Researcher: An asparagine in one loop of the target, a predicted hydrolase from Vibrio, meets both CDR2 and CDR3 of this nanobody.

The target is: MVKRPANFHGGTMHKAILFDWGDTLMIDDKTQQGKMRYWDKIQLVNGASETLRKLSSVYPLYVATGAGDSTIKDIHAAFARAEIDVFIKGYFNRQNIPFLKGSSDFYLAISSALGVKPQELCMIGDSLEKDIIPAKQAGLSAIWLNHHRHTPPPQIVAITQLQALENLLL

The starting nanobody is: EVQLVESGGGLVQPGGSLTLSCAASGFTVSLYNMAWYRQAPGKKRELVAYIFRNGGASYMKSVKGRFTISRDNAKNSVYLQMNSLRAEDTAVYYCAALTIIPPGNYWGQGTLVTVSS

Predicted structure:
């Protein structure tokens, strides 16, 4: 029996999933200084490892971050310390995307780099302003990780835990 | 192996033109976002022009309207047409292939452009 991807039907199917980094996959601990790869303690957002493992069996997964002080090598090293680098096909940051993450152009450039249409991408992030609204403006699907359980704005798909992505995307 | 080789730099008077070329080997330029960067003496390397995999382009404000980035997929090459050159455009110009995996972007060795009377 063949199962379809979670969002399949009607003419739109995701070909890749984008994740924000800080407070989406890894905790952005404000008490730590410098690059995350060098922090004394790196912590995953609850459910990140298992969710990435399950999604990576169906979708290529990428990181899309506005972090200004970390290179691709630095980001990869932080992911390796958390043992989740094996699930990530690539990292988008200021070095390879010369647009601000809070703009729709950031996401359109990712669509171009991956050779897919904007509607074939899904952005997962914790910031409405930087992750969700600009991705939707660019024509991506977007799922808001609503840590603080605020009332979602109209037309925003929201989850409170990463594990819920299995129900939406698988 | 990935290699980017820039050429076309040289000495040019203000108001003049140059065409920079970037020949790529070891990968297919049409599969990547590509860019030209420049570094003037004592300055940080800065983005000049960006060509999207799908063919669109973006430029830094000071060169918009004077510079044009383009790609020739058959020659596996990227170009920067520079018109109305100014002294402030003097720099070493680098071609870059913008990658998303470690160790990061691939760079050429650069070509020097000098705009001087």
């Amino acid at each position: 029996m063949v199962k379809r991807p979670a969002n399949f039907h009607g003419g739109t199917m995701h070909k890749a999933i984008l994740f924000d980094w800080g407070d989406t996959l890894m905790i952005d601990d404000k008490t730590q200084q410098g690059k995350m790869r060098y922090w004394d303690k790196i912590q995953l957002v609850n459910g990140a490892s298992e969710t990435l493992r399950k999604l990576s069996s169906v979708y290529p997964l990428y990181v899309a971050t506005g972090a200004g002080d970390s290179t691709i090598k630095d980001i990869h090293a932080a992911f390796a310390r958390a043992e989740i680098d094996v699930f990530i096909k690539g990292y988008f940051n200021r070095q390879n995307i010369p647009f601000l993450k809070g703009s729709s152009d950031f996401y359109l450039a990712i669509s171009s780099a991956l050779g897919v249409k904007p509607q074939e991408l899904c952005m997962i992030g914790d910031s409405l302003e930087k992750d969700i609204i600009p991705a939707k403006q660019a024509g991506l699907s977007a799922i808001w990780l609503n840590h603080h359980r605020h009332t979602p704005p109209p037309q925003i798909v929201a989850i409170t835990q990463l594990q819920a992505l299995e129900n939406l995307l698988l | 192996e990935v290699q980017l080789v820039e050429s076309g730099g040289g000495l040019v008077q203000p108001g003049g033109s140059l065409t920079l070329s970037c020949a790529a080997s070891g990968f297919t330029v049409s599969l990547y976002n590509m860019a030209w960067y420049r570094q003037a003496p004592g300055k940080k390397r800065e983005l000049v022009a960006y060509i999207f995999r799908n063919g669109g382009a973006s430029y830094m404000k000071s060169v918009k309207g004077r510079f044009t980035i383009s790609r020739d997929n058959a020659k596996n090459s990227v170009y920067l047409q520079m018109n109305s050159l100014r002294a402030e455009d003097t720099a070493v110009y680098y071609c870059a292939a913008l990658t998303i995996i470690p160790p990061g972007n691939y760079w050429g060795q650069g070509t020097l452009v000098t705009v001087s009377s």

Modeller: That is target Asn96, numbering sequentially along each chain, with no antibody scheme. None of these binders has been made or tested, so every structure and binding effect is a prediction. Each variant is built on the best design so far and compared with it.

Researcher: Binder Asn105, in CDR3, hydrogen-bonds to the backbone of target Gln95. Is Asn105 to Arg predicted to bind worse?

Modeller: Yes, far worse, and the nanobody has no reliable placement. Arginine may be too long for a spot where a short amide reaches the backbone.

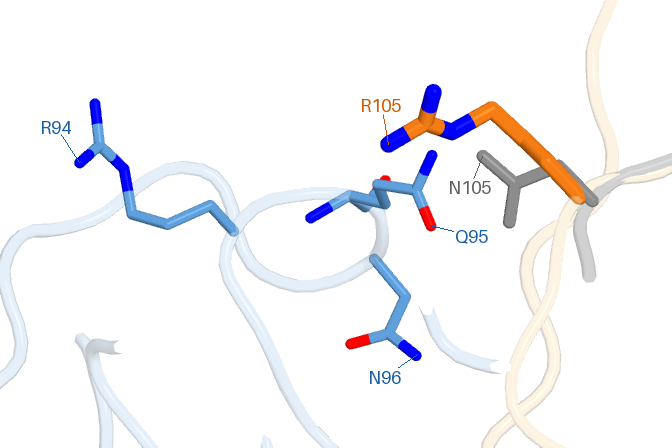
Binder Asn105 to Arg, overlaid on the earlier pose, with the old side chain gray, the new one orange, and target Arg94, Gln95 and Asn96 blue. Throughout, dashed lines are the polar contacts of just the one model drawn; only those that persist from model to model count as bonds in the text.

Researcher: Binder Leu98, also in CDR3, rests against target Asn96. Could Leu98 to Lys, together with Asn105 to Leu, boost affinity?

Modeller: No, predicted binding falls sharply, with no clear docking position. Burying a charge and removing a hydrogen-bonding amide could both hurt, but their effects can't be separated here.

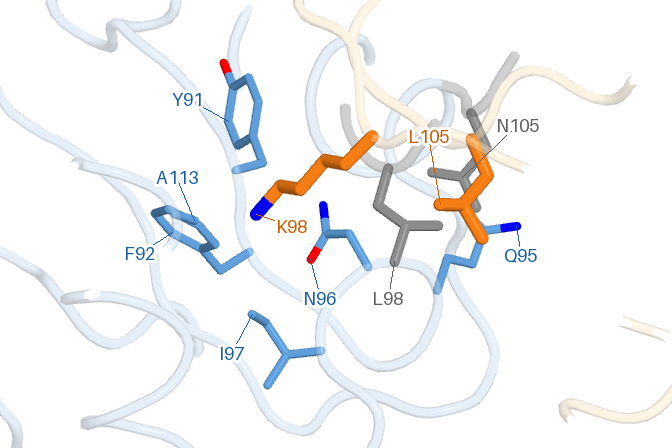
Binder Leu98 to Lys and Asn105 to Leu, overlaid on the earlier pose near target Gln95 and Asn96.

Researcher: In CDR2, binder Asn54 only grazes target Ser112. Is Asn54 to Asp worth synthesizing for tighter binding?

Modeller: No, it is predicted to bind far worse, and its placement is uncertain. So slight a contact doesn't explain that, though a negative charge may be unwelcome near the end of that target helix.

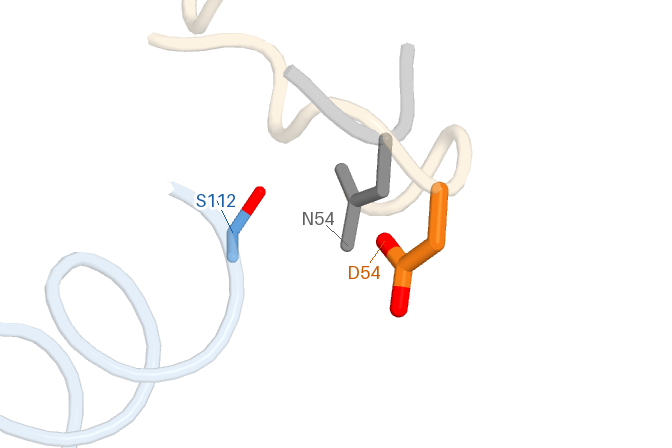
Binder Asn54 to Asp beside target Ser112.

Researcher: Binder Tyr50, in CDR2, lies against target Pro98 and hydrogen-bonds to the Asn96 backbone. Should I expect Tyr50 to Asp to bind worse?

Modeller: Yes, far worse, and no convincing complex emerges. A short, charged side chain is probably poor cover for the nonpolar proline ring.

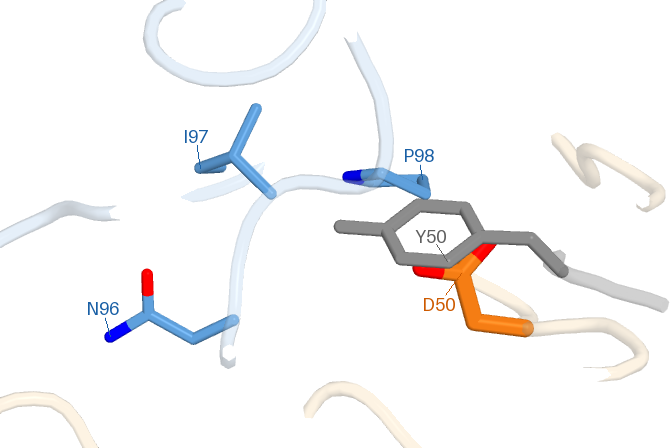
Binder Tyr50 to Asp beside target Asn96, Ile97 and Pro98.

Researcher: Binder Phe52, in CDR2, nestles against target Phe99, Ala109 and Ser112. Could Phe52 to Val, with Asn54 to Ser at the rim, strengthen binding?

Modeller: No, predicted binding weakens. Both new residues only brush Ser112, and binder Tyr50 loses its hydrogen bond. Valine probably can't span the target's loop and helix as the ring does, though the serine may share the blame.

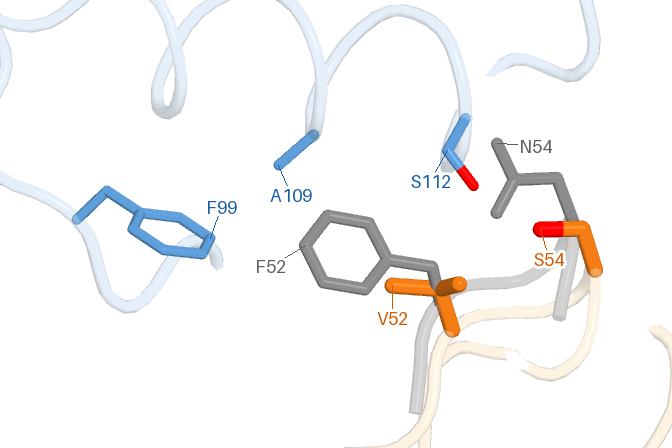
Binder Phe52 to Val and Asn54 to Ser near target Phe99, Ala109 and Ser112.

Researcher: Binder Arg53 hydrogen-bonds through its backbone to target Ser112 and also bonds to the Ala113 backbone, while binder Gly104 skims target Ile72. Is Arg53 to His plus Gly104 to Phe worth making?

Modeller: No, expected binding is much weaker, with no dependable pose. Histidine may lack the reach, or phenylalanine may crowd a CDR3 position suited to glycine.

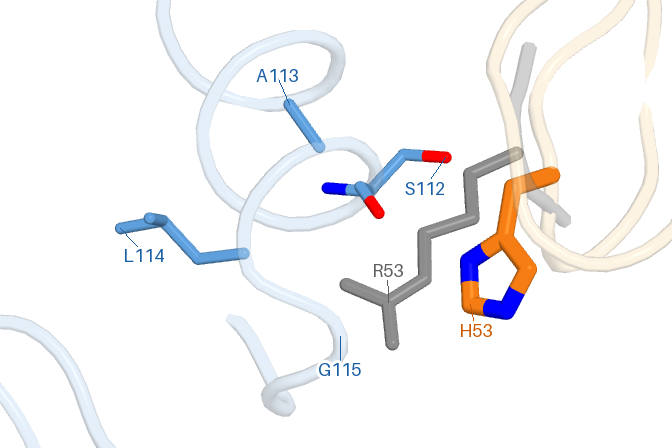
Binder Arg53 to His beside target Ser112, Ala113, Leu114 and Gly115.

Researcher: Is binder Leu98 to Ile, at the contact with target Asn96, going to bind worse?

Modeller: Yes, far worse in the prediction. Isoleucine still touches Asn96, binder Asn33 gains a hydrogen bond to the target's Ala109 backbone, and binder Tyr50 gains contact with Phe99 and Ala109. But hydrogen bonds vanish from binder Tyr50 and Thr99 to target Asn96, and from binder Ile100 to target Tyr91. Branching nearer the backbone may shift CDR3 out of register.

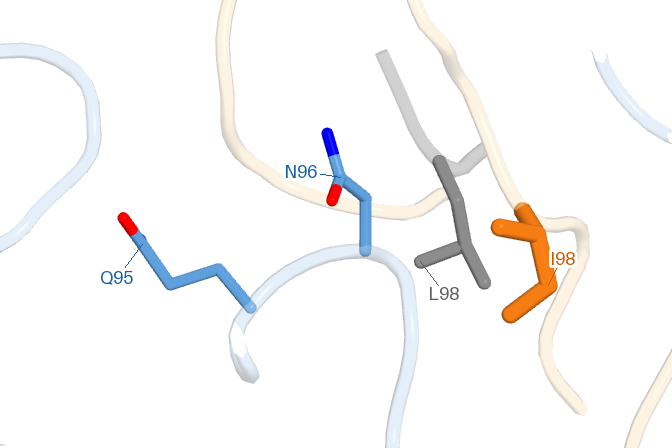
Binder Leu98 to Ile beside target Gln95 and Asn96.

Researcher: Could binder Leu98 to His, against that same asparagine, raise affinity?

Modeller: No, computed binding drops steeply, and the nanobody can't be placed with confidence. Given the isoleucine result, this spot seems to need leucine's shape as well as its nonpolar character.

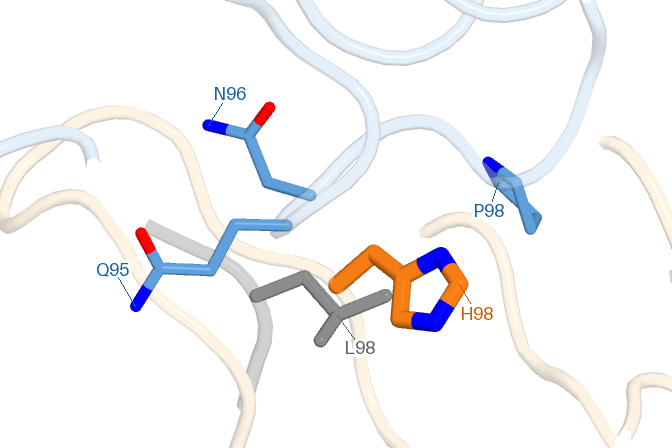
Binder Leu98 to His near target Gln95, Asn96 and Pro98.

Researcher: Is binder Tyr50 to Lys worth synthesizing? It replaces the ring that meets target Asn96 and Pro98.

Modeller: No, it is predicted to bind far worse, with no settled arrangement. Both charges now fail here, perhaps because shedding water against this patch costs too much.

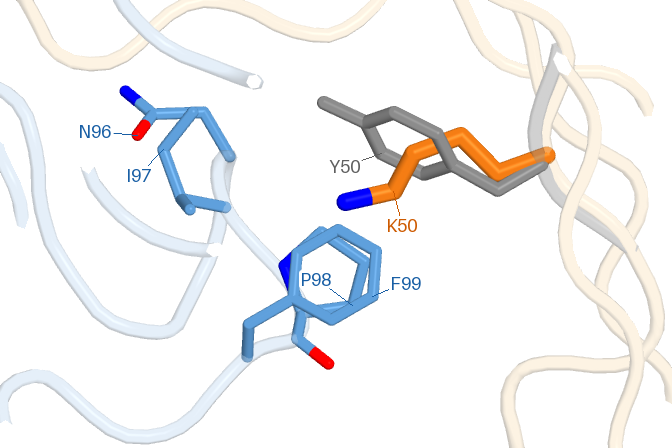
Binder Tyr50 to Lys, overlaid on the earlier pose near target Asn96, Pro98 and Phe99.

Researcher: Binder Ile101, in CDR3, lightly touches target Ile72, Lys89 and Gly90. Will Ile101 to Glu bind worse?

Modeller: No, about equally, as modelled. Glutamate brushes Ile72 and Lys89 without a salt bridge, while binder Asn33 gains a bond to the target's Ala109 backbone and binder Tyr50 meets Phe99. The position seems peripheral, and the starting design remains the best design so far.

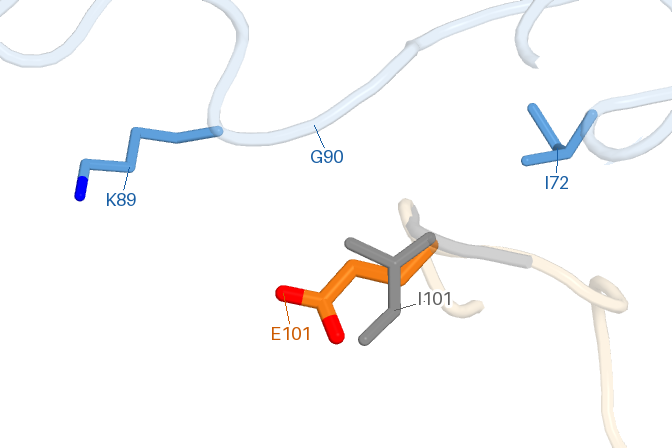
Binder Ile101 to Glu near target Ile72, Lys89 and Gly90.

Researcher: Binder Ile100 sits against target Tyr62, Gly90 and Phe92, with a backbone-to-backbone hydrogen bond to Tyr91. Could Ile100 to Pro boost binding?

Modeller: Yes, predicted binding improves, and the change carries forward. Proline keeps that bond and lies along Gly90, Tyr91 and Phe92. Binder Asn33 gains the Ala109 backbone bond and binder Pro102 meets Tyr91, although binder Tyr50 loses its hydrogen bond. Proline can still accept a bond through its carbonyl, and may stiffen CDR3 in a shape suited to this target strand.

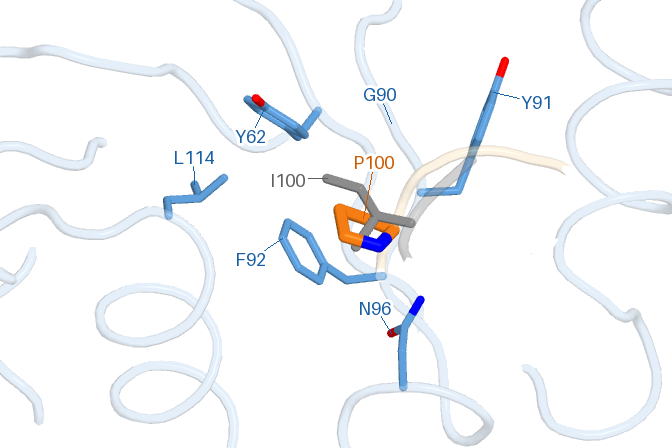
Binder Ile100 to Pro near target Tyr62, Gly90, Tyr91 and Phe92.

Researcher: Binder Pro103 makes only glancing contact with target Ile72 and Lys73. Is Pro103 to Glu worth making?

Modeller: Yes, likely so: predicted binding improves, making this the best design so far. Glutamate has no persistent target contact. Binder Tyr50 regains its bond to Asn96, and binder Pro100 loses its packing against Tyr91. The contacts don't clearly explain the gain, though altered loop shape or loose attraction to Lys73 might.

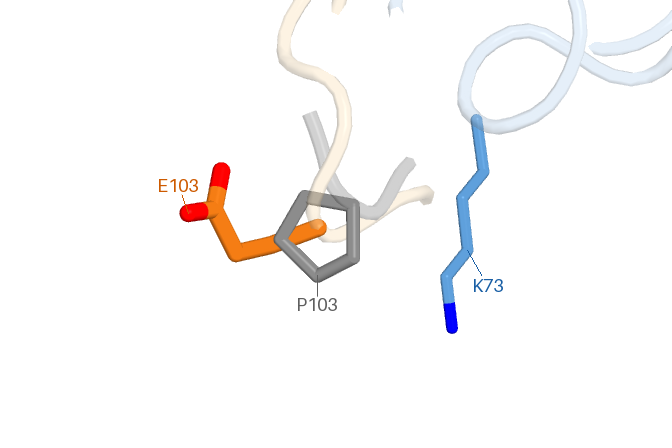
Binder Pro103 to Glu near target Lys73.

Researcher: Binder Tyr50 now covers target Pro98 and Phe99 and bonds to Asn96. Is Tyr50 to Met going to bind worse?

Modeller: No, predicted binding is about equal, so tyrosine stays. Methionine covers both rings without the hydrogen bond. Binder Arg53 gains a bond to the target's Ala113 backbone and contact with Gly115, and the backbone of binder Asn54 bonds to Ser112. Nonpolar coverage may matter more than the hydroxyl, though those gains could be compensating.

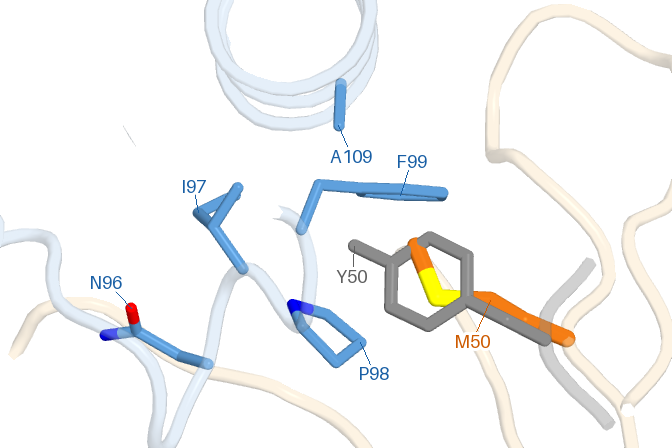
Binder Tyr50 to Met near target Asn96, Pro98 and Phe99.

Researcher: Binder Pro102 leans on His76 in a target helix. Could Pro102 to Tyr increase affinity?

Modeller: No, it is expected to reduce binding. Tyrosine still meets His76, but binder Tyr50 loses its bond to Asn96. Proline's rigidity may help seat the wider interface.

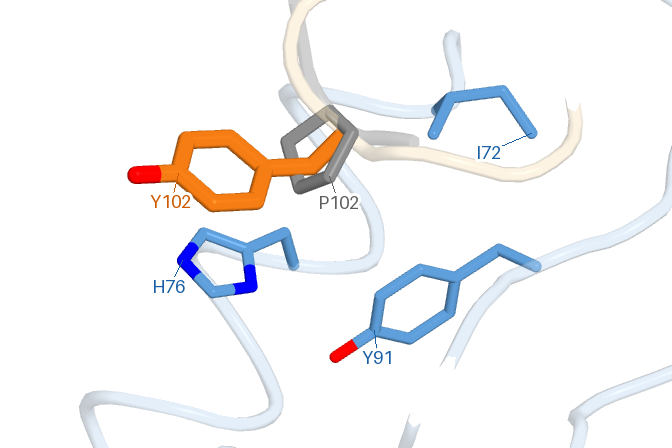
Binder Pro102 to Tyr near target Ile72, His76 and Tyr91.

Researcher: Is binder Tyr50 to Leu, over target Pro98 and Phe99, worth synthesizing?

Modeller: No, modelled binding is far worse, with no trustworthy pose. Being nonpolar is apparently not enough. Branched leucine may lack the reach of tyrosine or the flexibility of methionine.

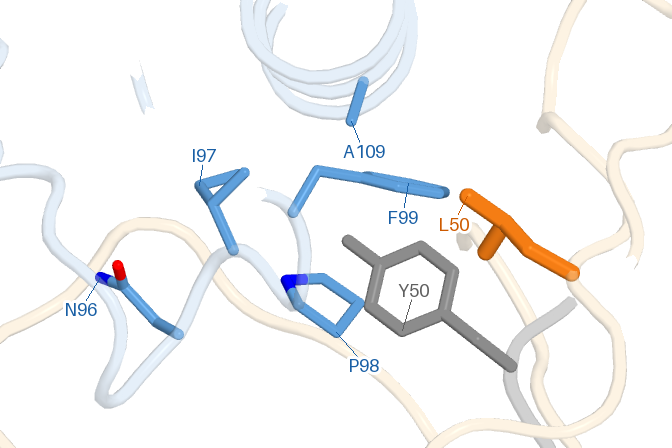
Binder Tyr50 to Leu near target Asn96, Pro98 and Phe99.

Researcher: In CDR2, binder Gly56 has no lasting target contact, and binder Ser58 touches target Phe99. Will Gly56 to Ser with Ser58 to Lys bind worse?

Modeller: No, it is predicted to bind better, and both changes are kept. Lys58 retains the Phe99 contact and forms a salt bridge with target Asp105, while Ser56 still has no steady partner. Lysine's nonpolar stem and charged tip plausibly suit a ring beside an acid, but neither change is assessed alone.

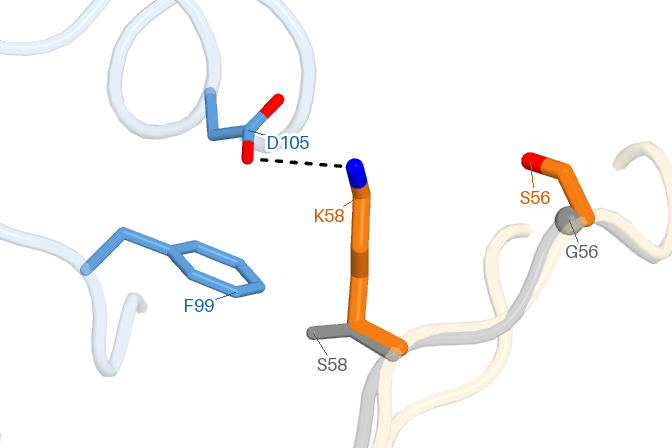
Binder Ser58 to Lys and Gly56 to Ser, with target Phe99 and Asp105.

Researcher: Binder Asn33, in CDR1, fits against target Ser112 and Ala113, hydrogen-bonding to Ser112 and the Ala109 backbone. Could Asn33 to Ser boost binding?

Modeller: No, predicted binding is far weaker. Serine hardly reaches those residues, and binder Tyr50 loses its bond to Asn96. It is probably too short to replace the amide against the helix.

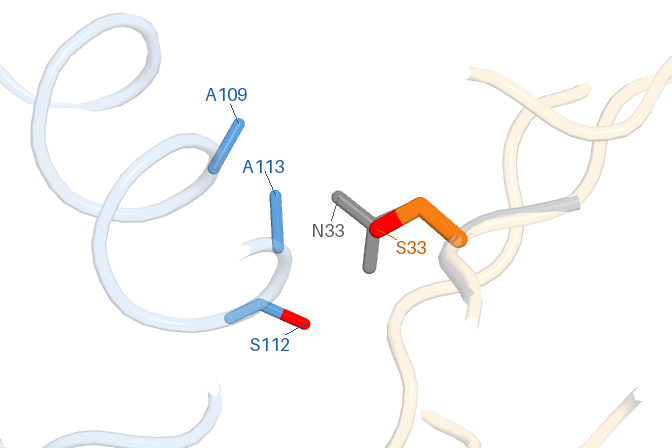
Binder Asn33 to Ser beside target Ala109, Ser112 and Ala113.

Researcher: Which design ranks best overall?

Modeller: The one combining Ile100 to Pro, Pro103 to Glu, Gly56 to Ser and Ser58 to Lys. It is predicted to bind far better than the start, with a confidently modelled interface.

Its sequence is: EVQLVESGGGLVQPGGSLTLSCAASGFTVSLYNMAWYRQAPGKKRELVAYIFRNGSAKYMKSVKGRFTISRDNAKNSVYLQMNSLRAEDTAVYYCAALTPIPEGNYWGQGTLVTVSS

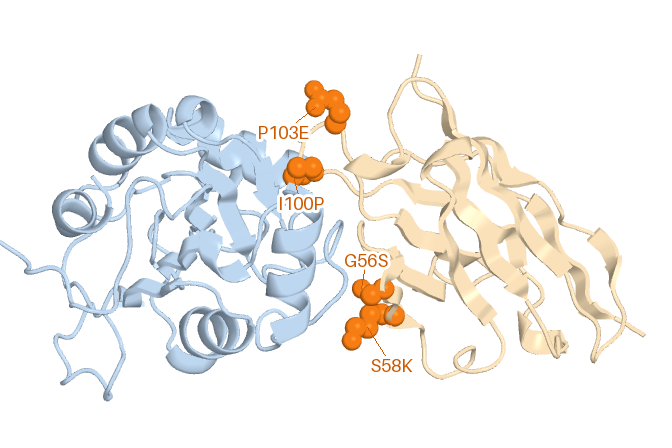
The whole final complex, with the target pale blue, the binder pale orange, and side chains that differ from the start as orange spheres.

Researcher: What does this target want from a binder?

Modeller: Along the target's strand and loop from Gly90 to Asn96, the predictions favor a CDR3 shaped for backbone hydrogen bonds. That means leucine at binder position 98, the Thr99 backbone against Asn96, proline at 100 and a short amide at 105. Proline also suits binder position 102, against target His76. Glutamate is tolerated at 101 and favored at 103.

Over target Pro98 and Phe99, they favor tyrosine or methionine at binder position 50, alongside framework Leu47, and probably an aromatic ring at 52. Lysine at 58, assessed only with Ser56, reaches target Asp105. On the target helix around Ser112, they favor the amide of binder Asn33, with the Arg53 backbone also bonding there.

They argue against charge or leucine at binder position 50, aspartate at 54, serine at 33, tyrosine at 102, arginine at 105, and even the seemingly mild change of Leu98 to Ile.